The target is a C-type lectin domain-containing protein from Curculionidae, possibly a single domain of it.

Target sequence: MYKISLLVIFWFGTSHCEQLDTKYHISTDSQNWFQALINCKSAGLELASIPSEKEEANLEKFIKQNGYNLSDGYWISGTNLGNGDFYWASTGNPIIYTKWYPGQPDNSKTEETLFRDENCIQFGMRKSTDENLEPGWNDLFCKFKLRYICQEIDNCL

Starting minibinder sequence: GSSSDEDRLDADERFEMFALGRSVKRLMEAFGIKDEAEKQRLQDLVADQQREALAELRRAKAELEQ

Predicted complex (target, then binder):
Amino acid sequence: MYKISLLVIFWFGTSHCEQLDTKYHISTDSQNWFQALINCKSAGLELASIPSEKEEANLEKFIKQNGYNLSDGYWISGTNLGNGDFYWASTGNPIIYTKWYPGQPDNSKTEETLFRDENCIQFGMRKSTDENLEPGWNDLFCKFKLRYICQEIDNCL
Amino acid sequence: GSSSDEDRLDADERFEMFALGRSVKRLMEAFGIKDEAEKQRLQDLVADQQREALAELRRAKAELEQ
């Protein structure tokens, strides 16, 4: 109800709730996924979630416009640490829309390891051949340090 | 003589070193990394993270033993 009221009030001018892309910020530091989640919150933001194809396109556009194409990717808020199913930790919503790189998440292969703990989602924008960028998701060890993507919290209520 | 006891990894250290090393291999596979310079950058990245993680673990253990 609160969000709906603010949305109606703001329609006279520019409304950022129903017509606009999510605003993103990419960190300058690298952190494990847990610290990335905390750092976004401490800054009044949240670790990014990608609940739909629209939000995927918004994030891809933001990264392309800012010249980021790191082959080691970025933390986003997806995790299966709670119960084995993937959720967006920032929102608590189950992950329905996906854009995994081919063969990901790799839950079924390689029983050679003593420790299987690739439970957190990274967003990639890999460079395939010089000028082509291929976005996608991968699961990775949550303590691996990566730069991370925070998003602004919707406050149109 | 030389001491190998100080170079041995305990269970927590082994887990983290292995998990970090495995993560970079899987990342390179998932992202289709074929460029040798980029592979080397990612290997150097994980080696740095392994050194940092080991140092952090050992500092924390030393503080607890005081």

Nothing here was measured: all structures and effects on binding are a model's predictions.

## Mutant 1

What happens when the binder takes F15A, A19L and Q43R?

Prediction: The modelled interaction gets stronger. In the first helix, A15 gives up phenylalanine's contacts with target F115 and D117, while the longer L19 keeps target F141 and reaches D117. In the second, R43 makes no lasting contact, but V46 now meets target F144. Better hydrophobic packing may explain the gain. This becomes the working design.

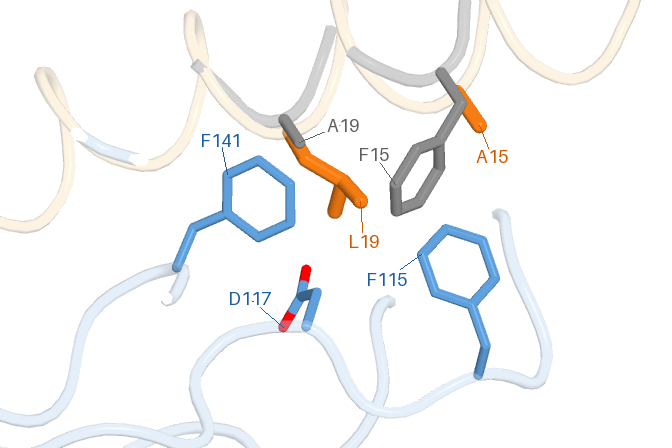
Binder A19L and F15A near target F115, D117 and F141, with old side chains gray, new ones orange and target residues blue. In every panel, a dashed line is a polar contact in that particular model; the text goes by what most predictions agree on, which may be fewer bonds.

## Mutant 2

How do E16L, R22K and E52Q fare?

Prediction: Predicted binding is greatly reduced, with no reliable pose. Binder E16, R22 and E52 formed salt bridges with target K143, D117 and K145. Removing two charges and shortening the third side chain probably disrupts that pairing. The working design stays.

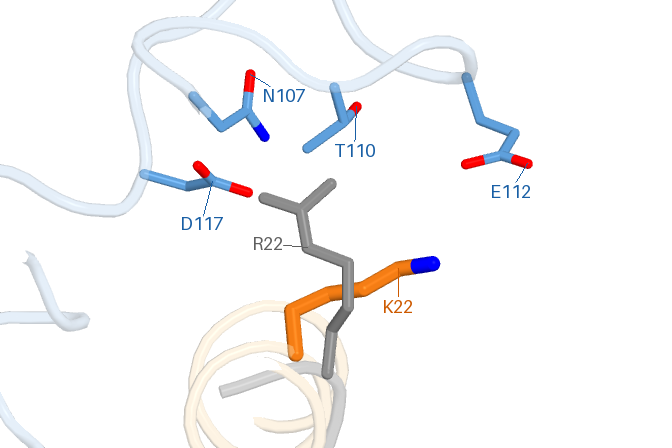
R22K, overlaid on the earlier pose, near target E112 and D117.

## Mutant 3

What about R22L, L27Y and E38K?

Prediction: They are expected to hurt badly, and the binder cannot be placed confidently. Leucine cannot replace R22's salt bridge, tyrosine may crowd L27's spot against target D72 and L140, and lysine cannot accept a hydrogen bond from target S71 as E38 could. None is kept.

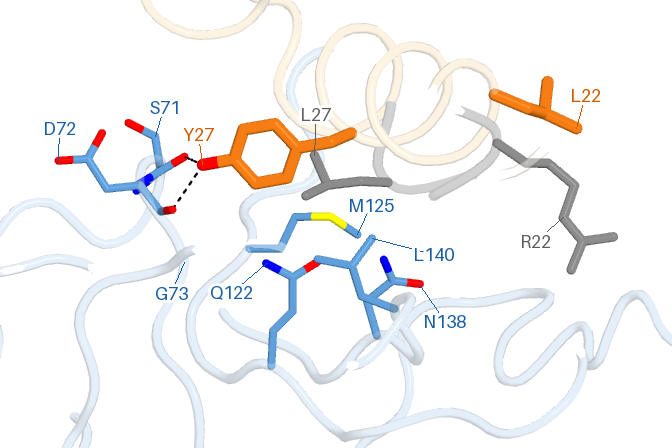
L27Y and R22L, with target D72, Q122 and L140.

## Mutant 4

Do F18W, L20V and R22K make a difference?

Prediction: The modelled interaction gets much weaker, its geometry uncertain. Binder F18 only grazed the target, but L20 lay against target F141 and F144. Valine may fall short of those rings, and lysine may not reproduce R22's bridge despite its charge. The mutant is dropped.

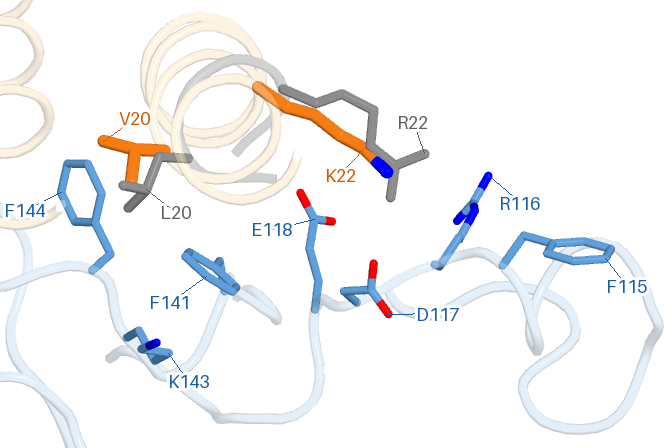
R22K and L20V, with target D117, F141 and F144.

## Mutant 5

Where do E6R, R26E and F31K lead?

Prediction: Predicted binding falls sharply, and no convincing complex forms. Binder E6 had no steady partner, but R26 paired with target D106 and E118, which should repel glutamate. F31 nestled among target S71, D72, G73, Y101, Q122, G124 and R126, where lysine would probably bury a charge. All are discarded.

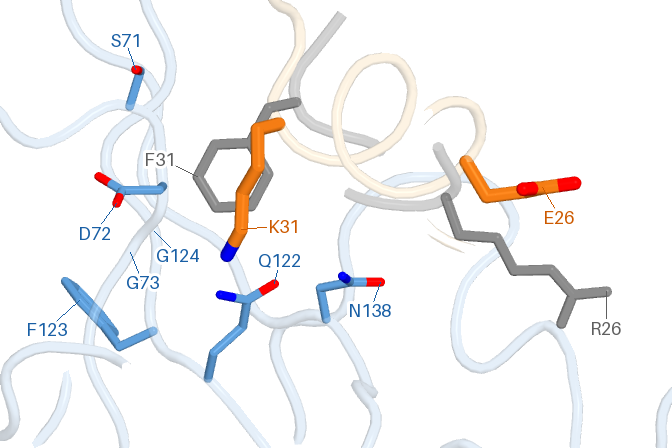
F31K and R26E, overlaid on the earlier pose, near target D72, Q122 and G124.

## Mutant 6

What if F31K comes with E38K and L42M?

Prediction: This is expected to hurt greatly, leaving no dependable pose. Besides removing the ring, it replaces two second-helix residues that met target S71 and D72. The acidic D72 apparently does not make this pocket welcoming to lysine. The working design stands.

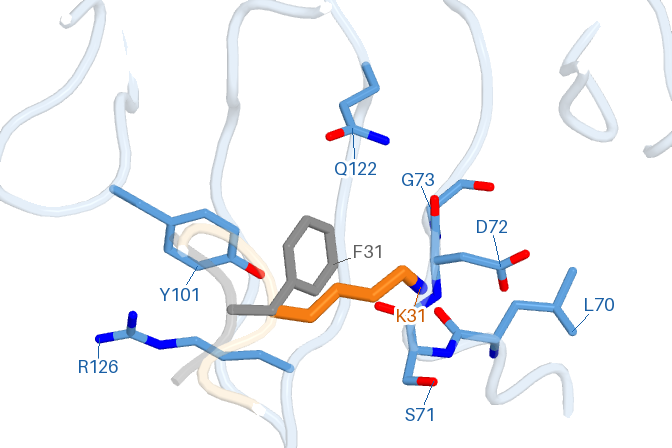
F31K, overlaid on the earlier pose, among target S71, Y101 and R126.

## Mutant 7

How does the binder respond to E16N, L27A and E52A?

Prediction: The modelled interaction weakens severely, with no clear placement. The salt bridges to target K143 and K145 become impossible, and alanine probably leaves a gap where L27 touched target D72 and L140. These mutations are set aside.

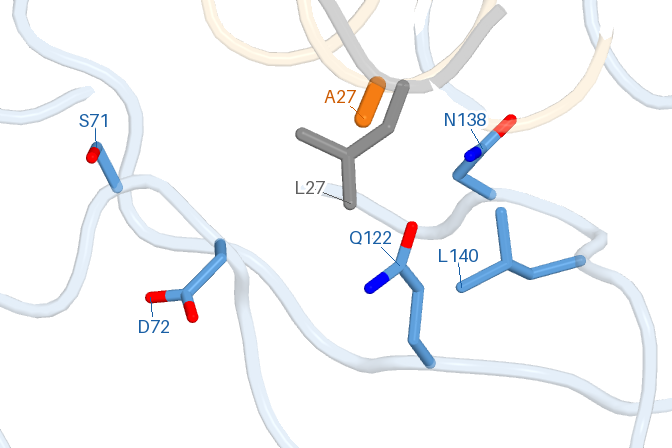
L27A, overlaid on the earlier pose, near target D72 and L140.

## Mutant 8

What follows from V24I, A30R and F31K?

Prediction: Predicted binding is much reduced, and the pose is unresolved. V24I adds little bulk beside target F144. Binder A30, however, lay against target Q104 and N138, its backbone hydrogen-bonded to R126, and new positive charges at 30 and 31 may repel that arginine. Nothing carries forward.

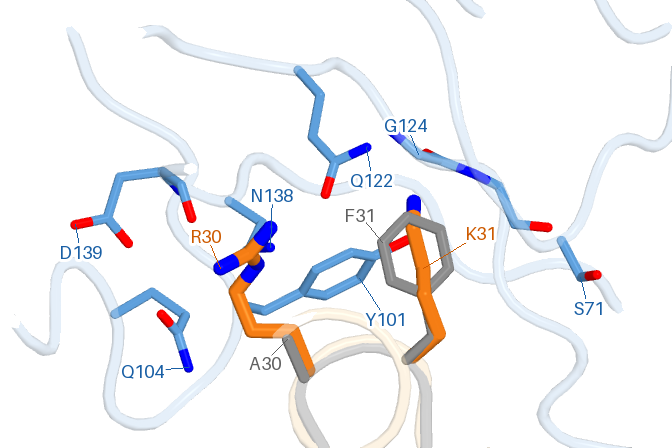
F31K and A30R, overlaid on the earlier pose, near target Y101, Q104 and N138.

## Mutant 9

What is the effect of L19Q, L20Y and A30V?

Prediction: Predicted binding is essentially unchanged. Binder Q19 keeps target F141 but loses D117. Y20 keeps both target phenylalanines and hydrogen-bonds to the backbone of K143, while V30 trades target Q104 for Y101. Gains and losses may cancel, and the working design remains.

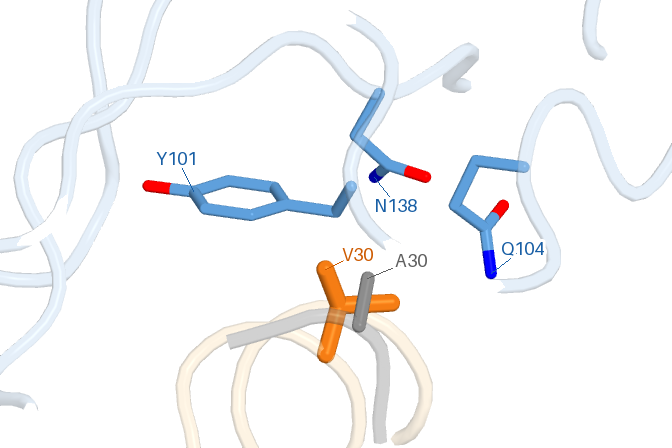
A30V beside target Y101, Q104 and N138.

## Mutant 10

How do L27I, F31Y and R41H play out?

Prediction: The modelled interaction gets weaker. Binder I27 adds contact with target F144. Y31 hydrogen-bonds to target Q122 and the G124 backbone, but leaves S71, D72, G73 and R126. H41 loses arginine's hydrogen bond to target S71 and salt bridge to D72. The new bonds apparently cannot repay these losses, so the mutant is dropped.

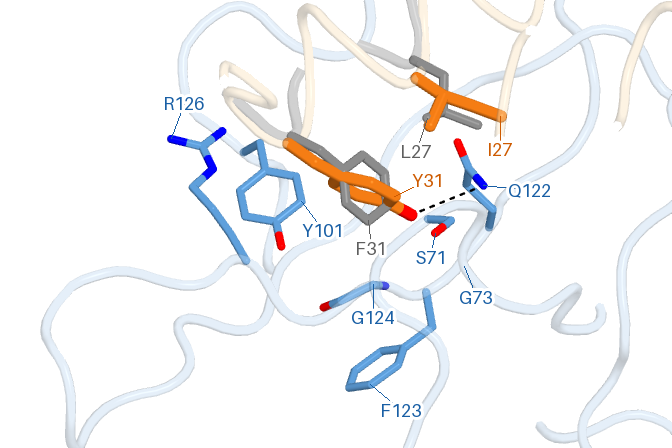
F31Y and L27I, with target Y101, Q122 and G124.

## Mutant 11

What comes of E16Y, F31L and L42F?

Prediction: They are expected to hurt considerably, and no trustworthy pose emerges. Tyrosine removes the charge facing target K143, and phenylalanine adds bulk beside target D72. Leucine is hydrophobic but may fill F31's pocket less well than a flat ring. None is retained.

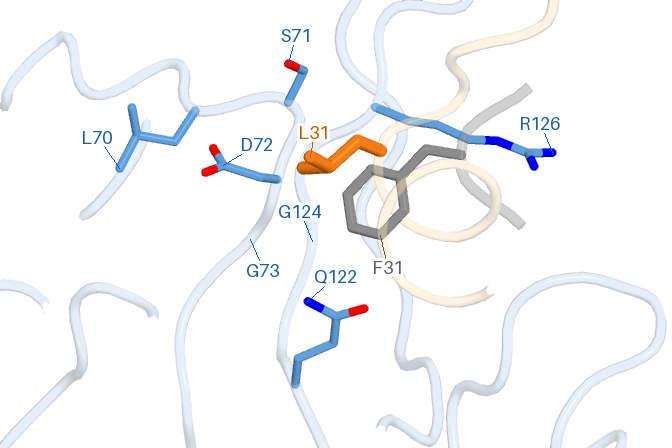
F31L, overlaid on the earlier pose, among target S71, Q122 and R126.

## Mutant 12

And L27H with E38T and R41H?

Prediction: Predicted binding is reduced. Binder H27 hydrogen-bonds to target Q122 and the S71 backbone but loses L140. The shorter T38 and H41 only brush the target, giving up their predecessors' polar bonds. Reaching the target's S71–D72 loop seems to need long side chains, and the working design keeps them.

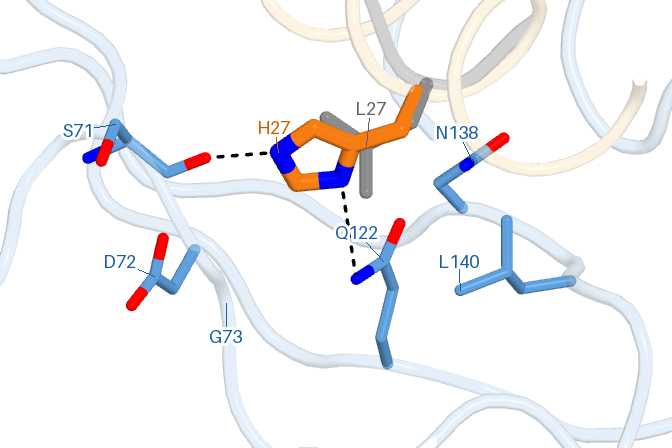
L27H near target S71, Q122 and L140.

## Mutant 13

What if L19A accompanies R26E and F31K?

Prediction: The modelled interaction gets far weaker, without a credible pose. Alanine undoes binder L19's extra reach. The other two mutations also appeared together in mutant 5, making charge repulsion and the lost ring the likelier causes. All are discarded.

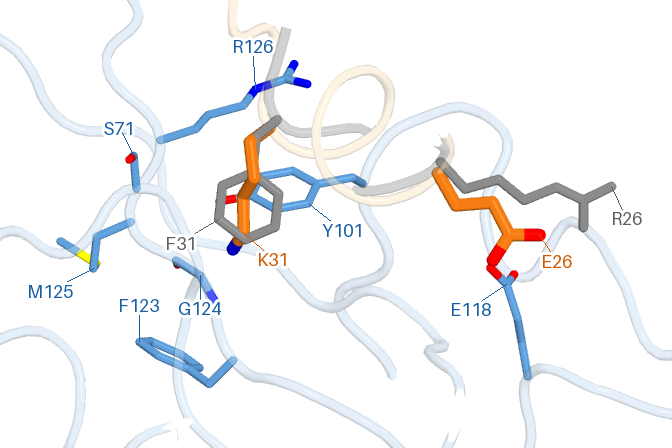
F31K and R26E, overlaid on the earlier pose, near target Y101, E118 and R126.

## Mutant 14

How do G32L, K34T and L57M fare?

Prediction: Together they are expected to help. In the loop between the binder's helices, G32 scarcely reached target R126, whereas L32 rests against it. Arginine's hydrocarbon stem can support such packing, a plausible source of the gain. Positions 34 and 57 have no steady partner before or after. This becomes the working design.

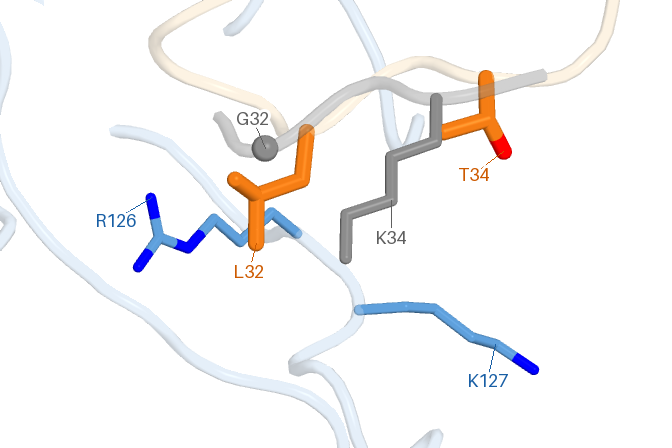
G32L and K34T near target R126 and K127.

## Mutant 15

What do S2P, V24L and E63A do?

Prediction: Predicted binding is improved. None of the new residues holds a target contact, and V24 had only skimmed target F144, so the cause is unclear. Elsewhere, binder R26, L42 and L45 gain packing against target D106, S71 and F144 respectively, perhaps through a small shift in fit. All three join the working design.

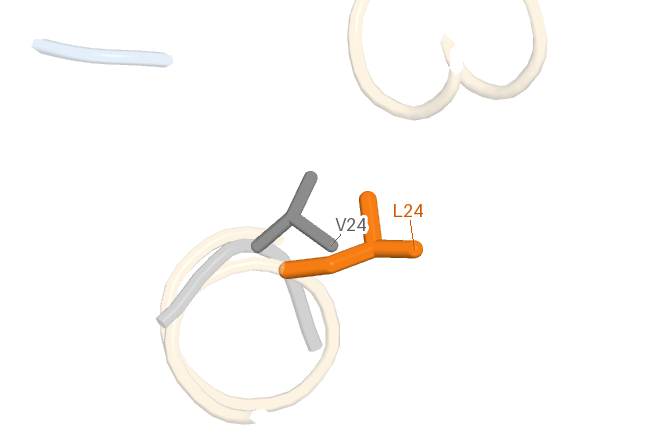
V24L, with no target residue close enough to draw.

## Mutant 16

What results from E16Q, R22Q and F31Y?

Prediction: Predicted binding drops steeply, and the placement is unreliable. Neutral glutamines cannot form the salt bridges to target K143 and D117. Y31 still allowed a pose in mutant 10, which points toward the lost charges, although the background differs. The working design stands.

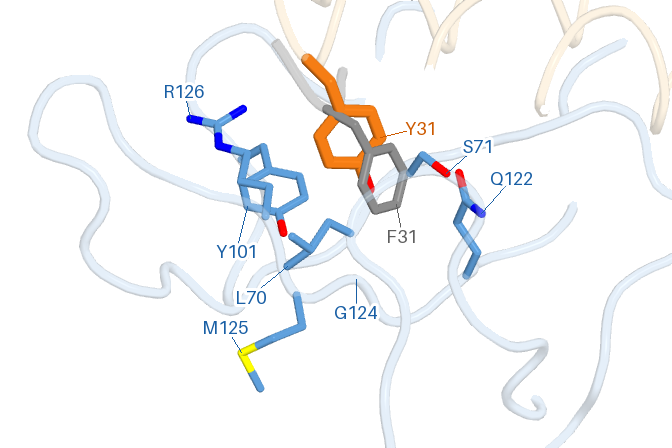
F31Y, overlaid on the earlier pose, among target S71, Q122 and G124.

## Mutant 17

What about A30I, R41Y and L45K?

Prediction: The modelled interaction weakens. Binder I30 adds packing on target Y101 and Q104, but Y41 lets go of S71 and D72, and E38 loses its S71 hydrogen bond. K45 leaves target F144 to bond with target D72 and S30, apparently too little compensation. None is kept.

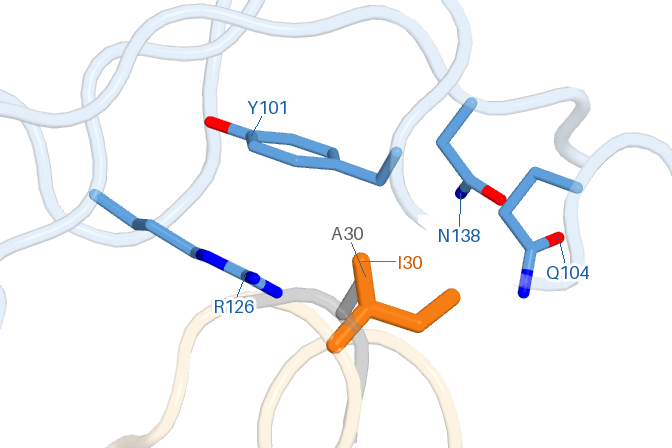
A30I beside target Y101, Q104 and N138.

## Mutant 18

How does the binder take L20I, F31N and V46F?

Prediction: They are expected to hurt substantially, with no settled pose. Binder L20 and V46 both touched target F144, where altered branching and extra bulk may fit poorly. Small, polar asparagine probably underfills F31's pocket. The mutant is dropped.

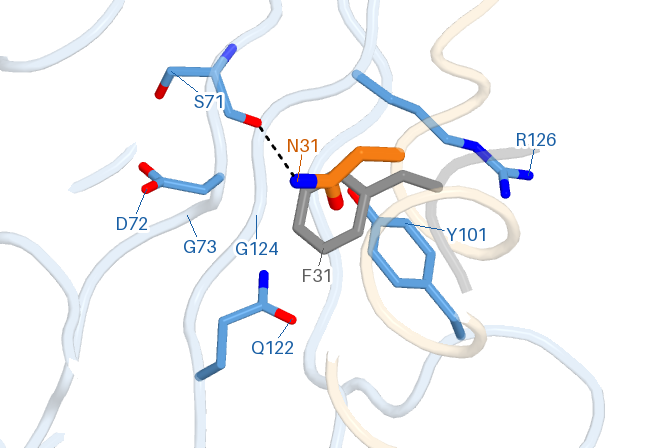
F31N among target S71, Q122 and R126.

## Mutant 19

Where do L20M, R22Y and I33S lead?

Prediction: The modelled interaction becomes much weaker, and the pose uncertain. Methionine stays hydrophobic at the position facing target F141 and F144, but serine shrinks the loop residue that rested on target S71. Tyrosine cannot form R22's salt bridge, a likely contributor. The working design stays.

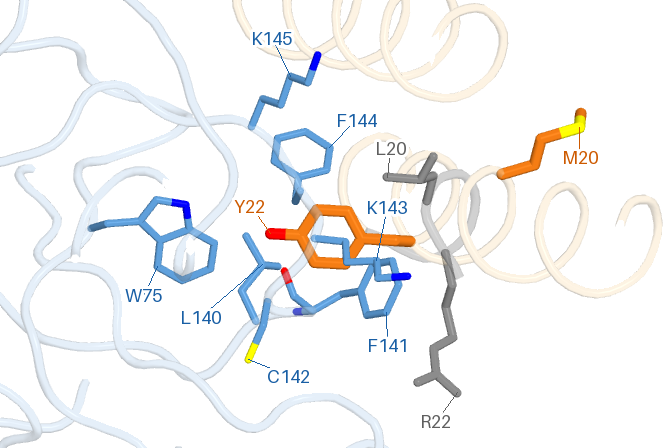
R22Y and L20M, overlaid on the earlier pose, near target F141 and F144.

## The resulting design

The best design is mutant 15, which also carries the mutations of mutants 1 and 14. Its predicted binding is greatly improved over the start, with a confidently modelled interface.

Final sequence: GPSSDEDRLDADERAEMFLLGRSLKRLMEAFLITDEAEKQRLRDLVADQQREALAEMRRAKAALEQ

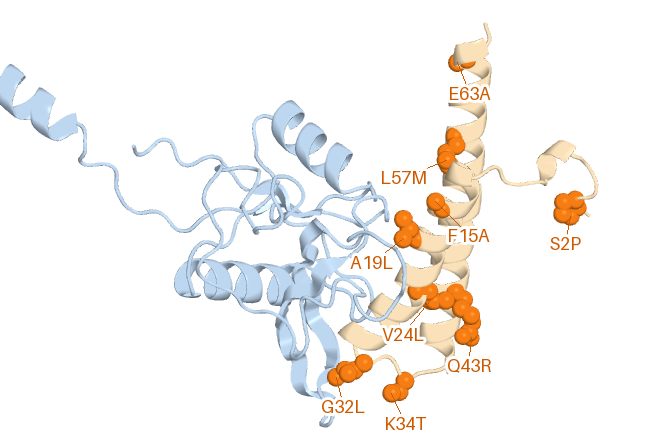
The final complex, with the target pale blue, the binder pale orange and changed side chains as orange spheres.

## What this target wants

Mutations always came in groups, so each position's role is an inference. The predictions favor phenylalanine at binder position 31, in the pocket lined by target L70–G73, Q122, G124 and R126, with L27 and L32 packing nearby. They also favor hydrophobic cover for target F141 and F144, supplied by binder L19, L20, L27, L45 and V46.

Around this packing, they favor complementary charges: binder R22 for target D117, R26 for E118 and D139, R41 for D72, and E16 and E52 for K143 and K145. Binder E38 adds a hydrogen bond to target S71.

Positions 19, 20 and 30 showed some tolerance when changed together. The predictions argue against neutralizing or reversing the paired charges, putting lysine or a smaller side chain at 31, and trading established packing or salt bridges for new hydrogen bonds.